# Minibinder design against an HK97 gp10 family phage protein

The target is an HK97 gp10 family phage protein.

Target sequence: MANFEEELPRELIKQFEGLEDNATEMMKEMTKVGADIVYKNVKSNMKKSFKTTKALEKGLRITKVYRTSNDEIASKIAFYGYDKEKKSKQYPSGVPIPLIALAREYGTSSGEKKKPFFRKSFKKKEIEDAMLKIQEKYLPKE

Starting binder: MKKIRIFQSLFELSEEMLKEIVKFFGSKEGAIKLLEAVLRDLKENDGDPEEIEQLEKNIKILKS

The predicted pose of the binder on its target:
Amino acid sequence: MANFEEELPRELIKQFEGLEDNATEMMKEMTKVGADIVYKNVKSNMKKSFKTTKALEKGLRITKVYRTSNDEIASKIAFYGYDKEKKSKQYPSGVPIPLIALAREYGTSSGEKKKPFFRKSFKKKEIEDAMLKIQEKYLPKE
Amino acid sequence: MKKIRIFQSLFELSEEMLKEIVKFFGSKEGAIKLLEAVLRDLKENDGDPEEIEQLEKNIKILKS
Repeated sequence: MANFEEELPRELIKQFEGLEDNATEMMKEMTKVGADIVYKNVKSNMKKSFKTTKALEKGLRITKVYRTSNDEIASKIAFYGYDKEKKSKQYPSGVPIPLIALAREYGTSSGEKKKPFFRKSFKKKEIEDAMLKIQEKYLPKE
Repeated sequence: MKKIRIFQSLFELSEEMLKEIVKFFGSKEGAIKLLEAVLRDLKENDGDPEEIEQLEKNIKILKS
């Protein structure tokens, strides 16, 4: 598994001079844009790595932007739900989608070869470039 | 200091999910190997500290 972290220097934040709400708004939009890129890349990597299903694709979600206990602005890309097309005696509600994703990412001891798709979704330069475009929207021109 | 984080999570770290992982991957040993690989990835990539802590507890439960 992987994650993305971007720390904004205090000198950048100071450019908002008493507009703290605008700095927070900028960071929320940057987080949303970055999460959208990761989401898109996960879907693309799935198609390249294995034959995907509607259930697996629909199980991939982005959380709302939230503040962590460490006062960071964050979002999470995760798998949720059940594949209702795979009901059985063992899985009466269907196979949990997170388990299907785990098997693809890490493989299984029963013969499924790992096909990492999730950890390869953090294309740091692509995310940083998109975040810089958001910053340009909020920062005054000279 | 202001930070942005974008996390990944493949599963919920619950006791029910732990049982499902053992069942799906066929054995406690198989599940432990998987979860240790996940834990290593989280630690190496500065993952969510709460997920790391819960995952460490879950692995300890399986080994007990």

All structures and effects on binding described here are computed from a predicted interface rather than measured.

## G30D

G30D is predicted to be helpful and becomes the incumbent. The glycine, in the binder's second helix, has no steady target contact, whereas aspartate supplies a side chain that hydrogen-bonds to target S109.

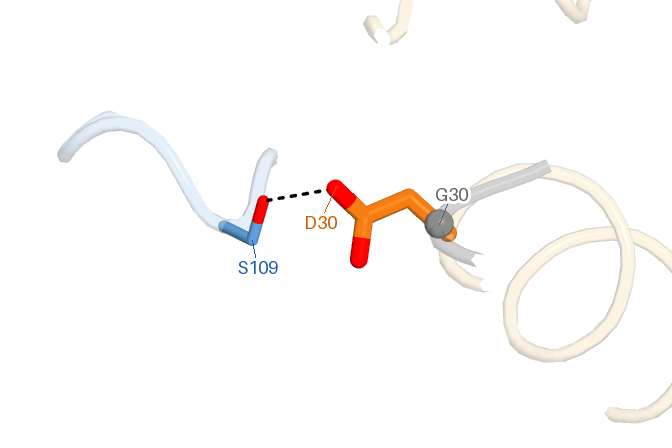
G30D beside target S109, with the old residue gray, the new one orange and the target blue. Dashes in these pictures mark polar contacts in a single prediction; the text goes by what most predictions agree on, which may be fewer bonds.

## K2R/M17L/L34W

Computed binding goes down sharply with K2R/M17L/L34W. Arginine gains a salt bridge to target E20 but loses the backbone hydrogen bond to target L8. Binder residue 17 shifts from target L99 to P96 and P98, and tryptophan trades target Y106 for a bond to the G107 backbone. No single substitution can be blamed.

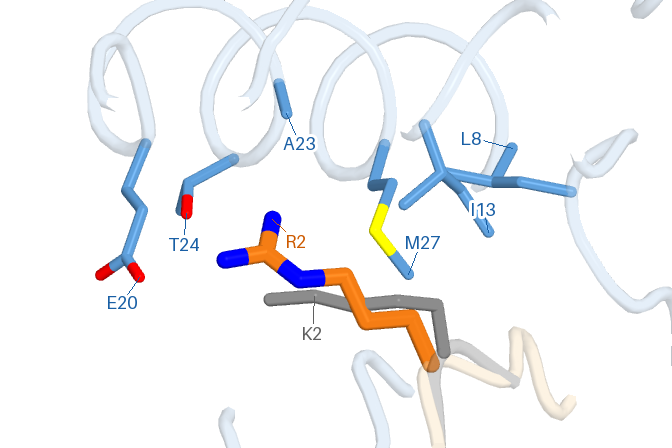
K2R with target L8, I13, E20 and M27.

## F7H

F7H is predicted to be harmless but no better, so the incumbent stays. This strand position loses contact with target N3 and A74 while keeping its backbone bonds to S75 and I77, which may matter more than the phenyl ring.

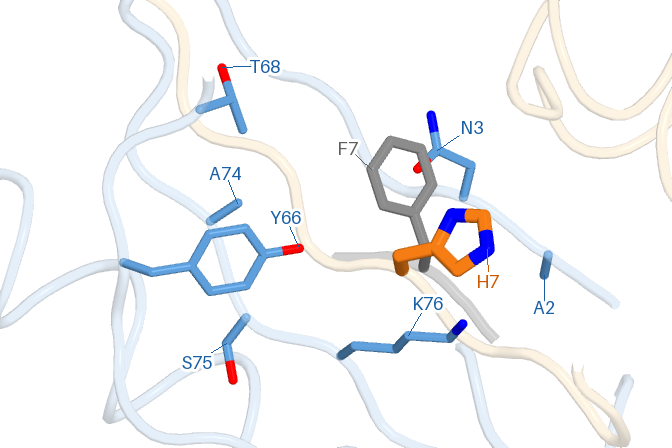
F7H with target N3, A74, S75 and K76.

## K2R/R5E/V38R

The mutant K2R/R5E/V38R underperforms in silico. Binder R5 forms a salt bridge with target E72, whereas glutamate faces likely repulsion from target E5 and E72. Binder R2 again lacks the backbone bond to target L8, another possible cost, while binder R38 adds a hydrogen bond to target Y106.

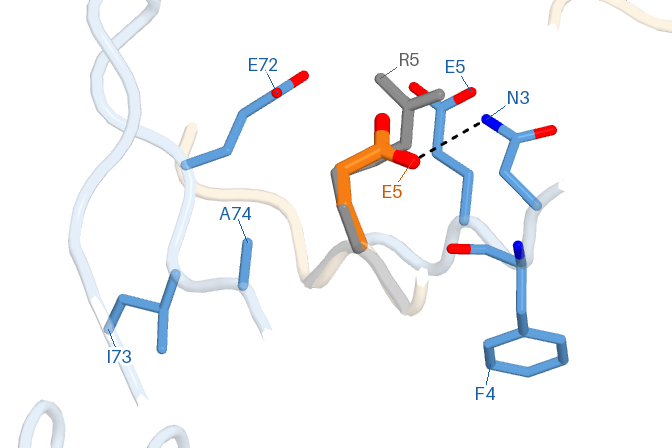
R5E with target N3, E5 and E72.

## D30N

D30N leaves computed binding about level and is not kept. Asparagine preserves the hydrogen bond to target S109, suggesting that this contact needs no negative charge.

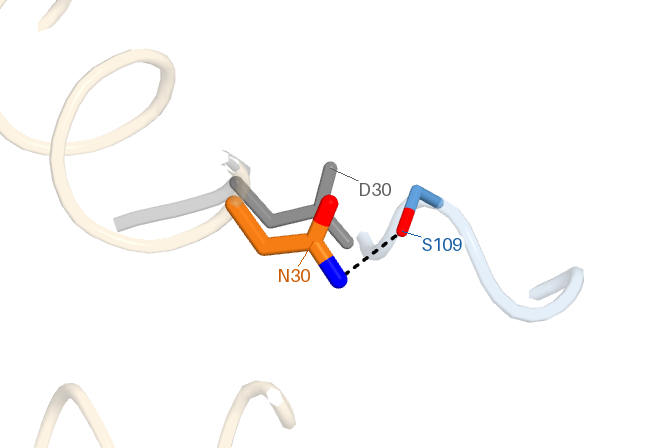
D30N beside target S109.

## I4V/L10I/F24Y

The modelled interaction gets stronger with I4V/L10I/F24Y, the new incumbent. Valine keeps target M27 and exchanges L8, M30 and T31 for M131. Isoleucine, in the loop after the strand, stays against target A101, L102 and F118 and gains a backbone bond to F79. Tyrosine, in the first helix, adds target Y91. Each retains a largely nonpolar surface, and their contributions cannot be separated.

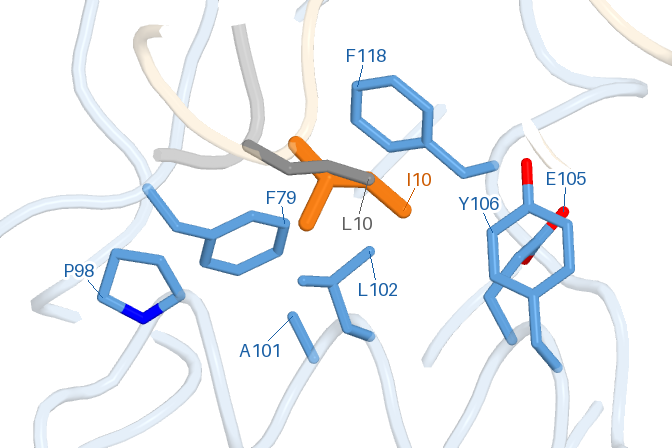
L10I among target F79, A101, L102 and F118.

## K2H

K2H makes little difference in silico and is set aside. Histidine loses contact with target M27 but retains I13 and the backbone bond to L8, so lysine's charge appears dispensable.

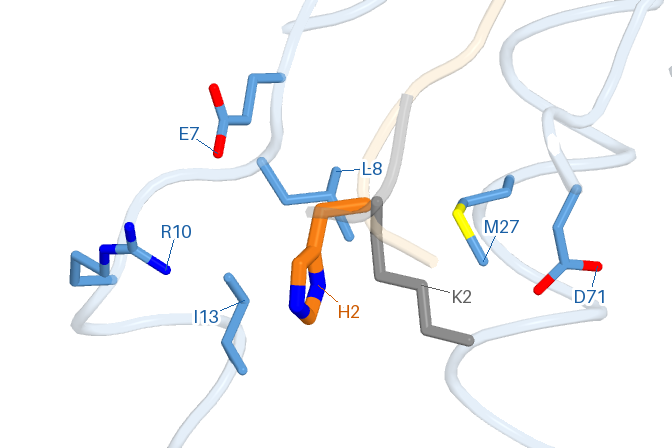
K2H with target L8, I13 and M27.

## F7G/Q8E/L42N

F7G/Q8E/L42N is predicted to be harmful. Glycine keeps the strand pairing but sheds contacts with target N3, A74 and K76, and may make the strand too flexible. Glutamate loses target V38 and the bond to the F118 backbone, while binder N42 still touches target M1. Any of the three could contribute.

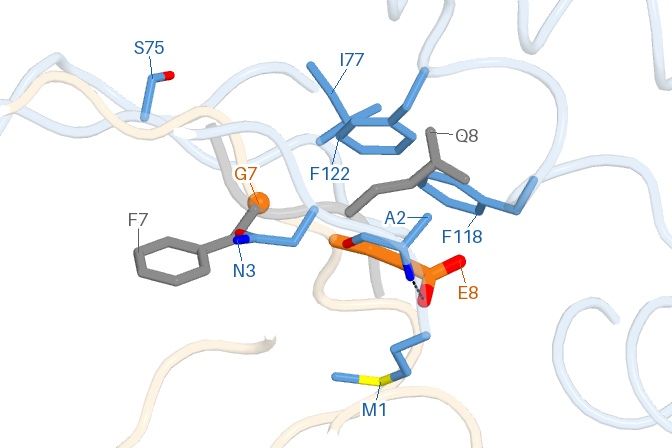
Q8E and F7G with target A2, S75, I77 and F118.

## V4N/D41L

With V4N/D41L, the modelled interaction gets much weaker. Asparagine bonds to target T31 but places a polar amide between M27 and M131 and loses the backbone bond to E6. In the binder's second helix, leucine removes a salt bridge to target R119 and a hydrogen bond to Y106. Both changes plausibly hurt.

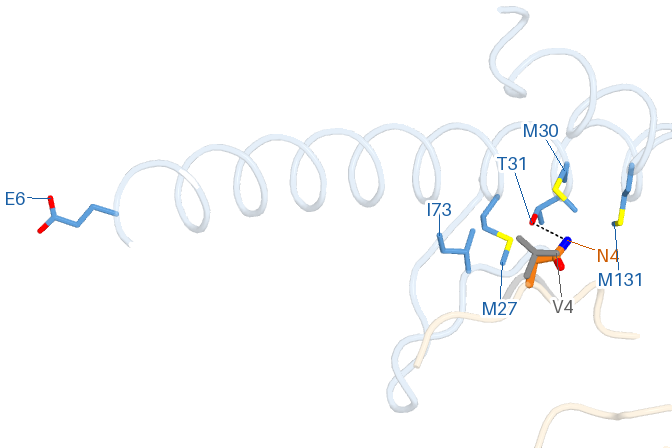
V4N with target E6, M27, T31 and M131.

## F7D/E20L

F7D/E20L outperforms the incumbent in silico and replaces it. Aspartate keeps the strand pairing, hydrogen-bonds to target N3 and lies against positively charged K76. Binder E20 only grazes the target, whereas leucine settles against target L99, a natural nonpolar partner. The gain could come from either or both.

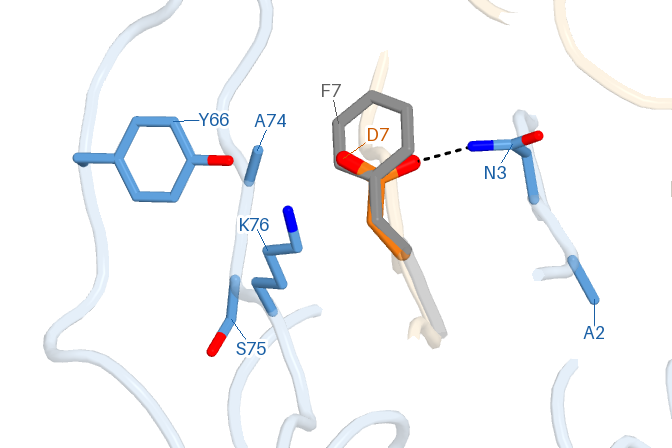
F7D with target N3, S75 and K76.

## Q8P/F11V

Computed binding goes down with Q8P/F11V. Proline stays against target F118 and F122 but loses glutamine's hydrogen bonds to the A2 and F118 backbones. In the same binder loop, F11 reaches target M1 and L102, while the shorter valine holds no steady contact. This mutant cannot distinguish the two losses.

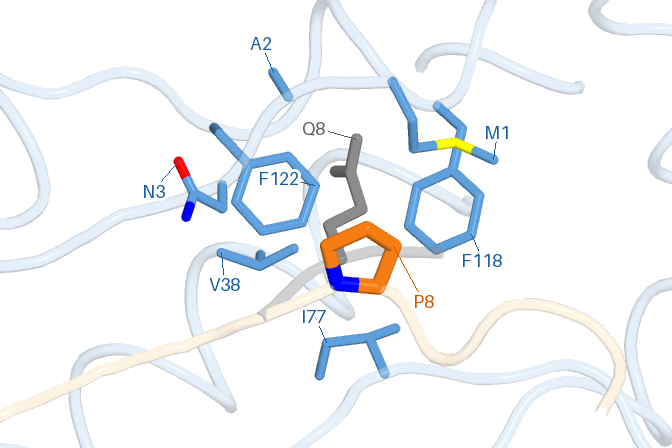
Q8P with target A2, F118 and F122.

## Q8P/S9A

Q8P/S9A is predicted to be harmful. Proline gives up the same hydrogen bonds, while alanine keeps the backbone bond to target I77 and adds contacts with K76 and A78. Binder V4 loses target M30 and binder I6 loses target T31 and F122, so the strand may sit less snugly.

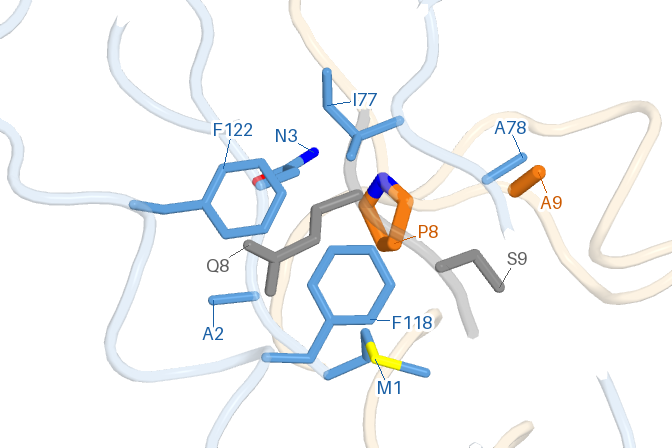
Q8P and S9A with target I77, A78, F118 and F122.

## Y24F/L34V

The modelled interaction is essentially unchanged by Y24F/L34V, which is not retained. Phenylalanine exchanges target Y91 for A103, and valine keeps target Y106 but loses L102. Together, these conservative changes seem to preserve enough nonpolar contact from the binder's helices.

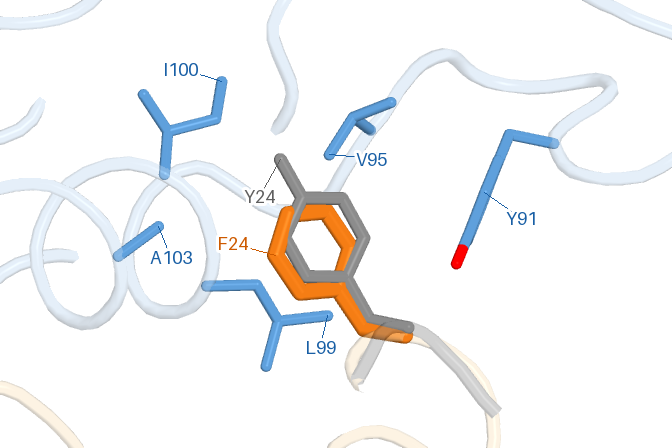
Y24F with target Y91, V95, L99 and A103.

## V4D/Y24W/D30F

V4D/Y24W/D30F underperforms badly in silico. Aspartate puts a charge between target M27 and M131 and loses the backbone bond to E6, echoing V4N and making it the leading suspect. Tryptophan keeps tyrosine's partners, while phenylalanine replaces the hydrogen bond to target S109 with contacts along G107 to S109. Neither can be cleared.

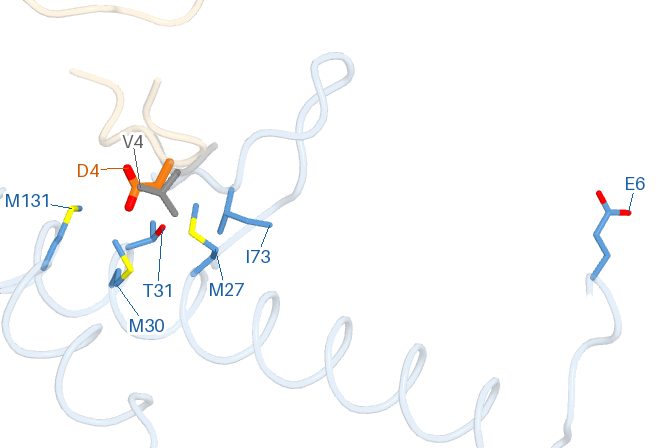
V4D with target E6, M27 and M131.

## V4I/I10A

Computed binding falls steeply with V4I/I10A. Alanine gives up binder I10's backbone bond to target F79 and its contacts with A101, L102, E105 and F118. Isoleucine at position 4 meets target M27, M30 and T31, as it does in earlier incumbents, so the vacated site at position 10 is the likelier cause.

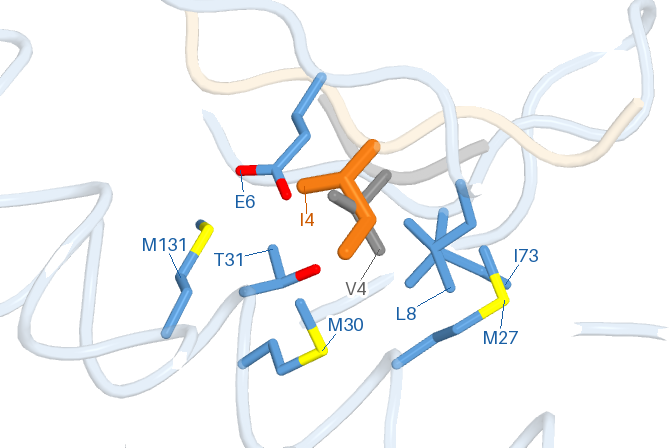
V4I with target M27, M30, T31 and M131.

## M1Y/K2M/E12Q

The modelled interaction gets weaker with M1Y/K2M/E12Q. Tyrosine makes fuller contact with target E7, and methionine keeps most of lysine's partners. Glutamine reduces a salt bridge with target K76 to a hydrogen bond and loses Y80, which suggests, without isolating it, a role for the acid in this binder loop.

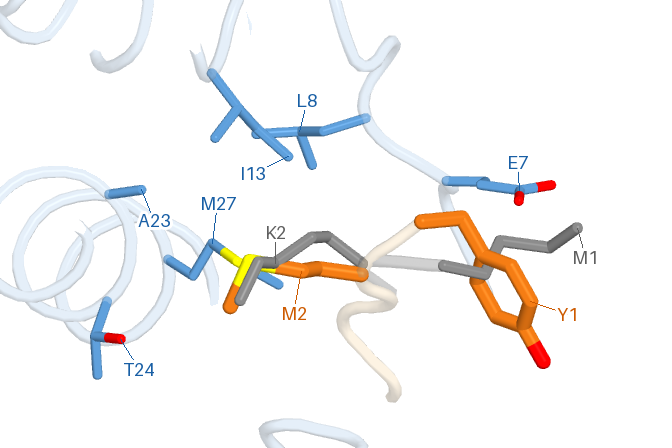
K2M and M1Y with target E7, L8, I13 and M27.

## S9A

On its own, S9A is predicted to be harmful. The backbone bond to target I77 survives and alanine adds target M1, although binder I10 loses its packing against target F79. The contacts offer no clear explanation, but S9A could account for the Q8P/S9A result.

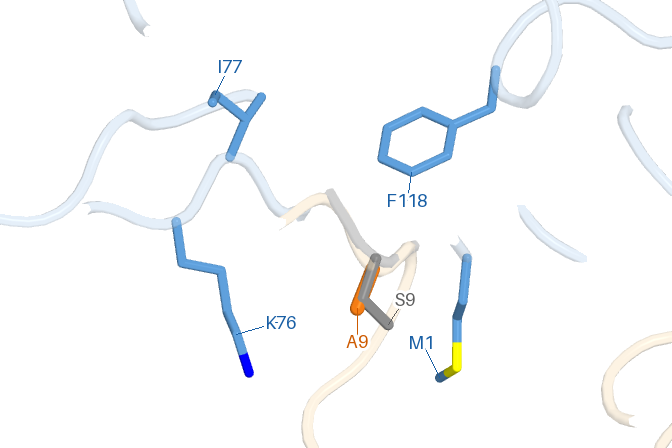
S9A with target M1, K76 and I77.

## K3G/Q8P

Computed binding goes up with K3G/Q8P, which becomes the incumbent. Glycine drops contacts with target E7 and E72 but keeps the backbone bond to I73, and proline touches only target F122. The binder's N-terminus rearranges: backbone bonds to target E6 and L8 disappear, and binder M1 lodges among target M30, E128 and M131. Glycine's flexibility may permit this new seating, though neither substitution is tested alone.

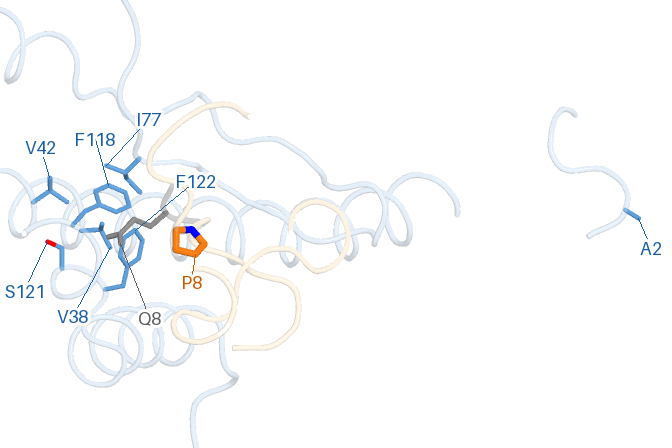
Q8P with target V38, F118 and F122.

## K3G/I4V/F7D/Q8P/L10I/E20L/F24Y/G30D

The best design carries these substitutions and far outperforms the starting binder in silico, with a confidently predicted interface.

Final binder: MKGVRIDPSIFELSEEMLKLIVKYFGSKEDAIKLLEAVLRDLKENDGDPEEIEQLEKNIKILKS

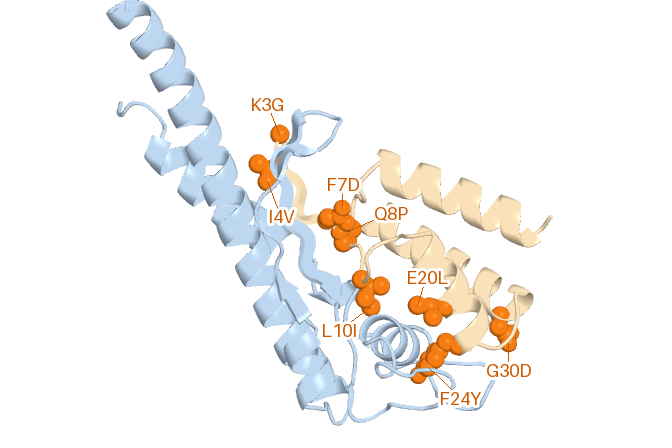
The final complex, with the target pale blue, the binder pale orange and side chains that differ from the start as orange spheres.

## What the target wants from a binder

The predictions favor a binder strand whose backbone pairs with target I73 and S75, with nonpolar V4 and I6 facing target M27, T31, F122 and M131. The strand and following loop also match nearby charges, with binder R5 at target E72 and binder D7 and E12 at target K76. Position 10 appears to need a large aliphatic side chain for the site lined by target F79, L102 and F118.

On the binder's helices, the models favor nonpolar or aromatic residues at 17, 20, 21, 24, 25 and 34, covering target L99, L102 and Y106. They also favor a hydrogen-bonding side chain at 30 for target S109 and aspartate at 41 for target Y106 and R119. Glycine at 3 and proline at 8 are supported as a pair.

The predictions argue directly against alanine in place of binder S9. On evidence from combined substitutions only, they also discourage a polar or charged residue at binder position 4, an acid at 5, small side chains at 10 or 11, arginine at 2, glycine at 7, and removal of the acids at 12 and 41.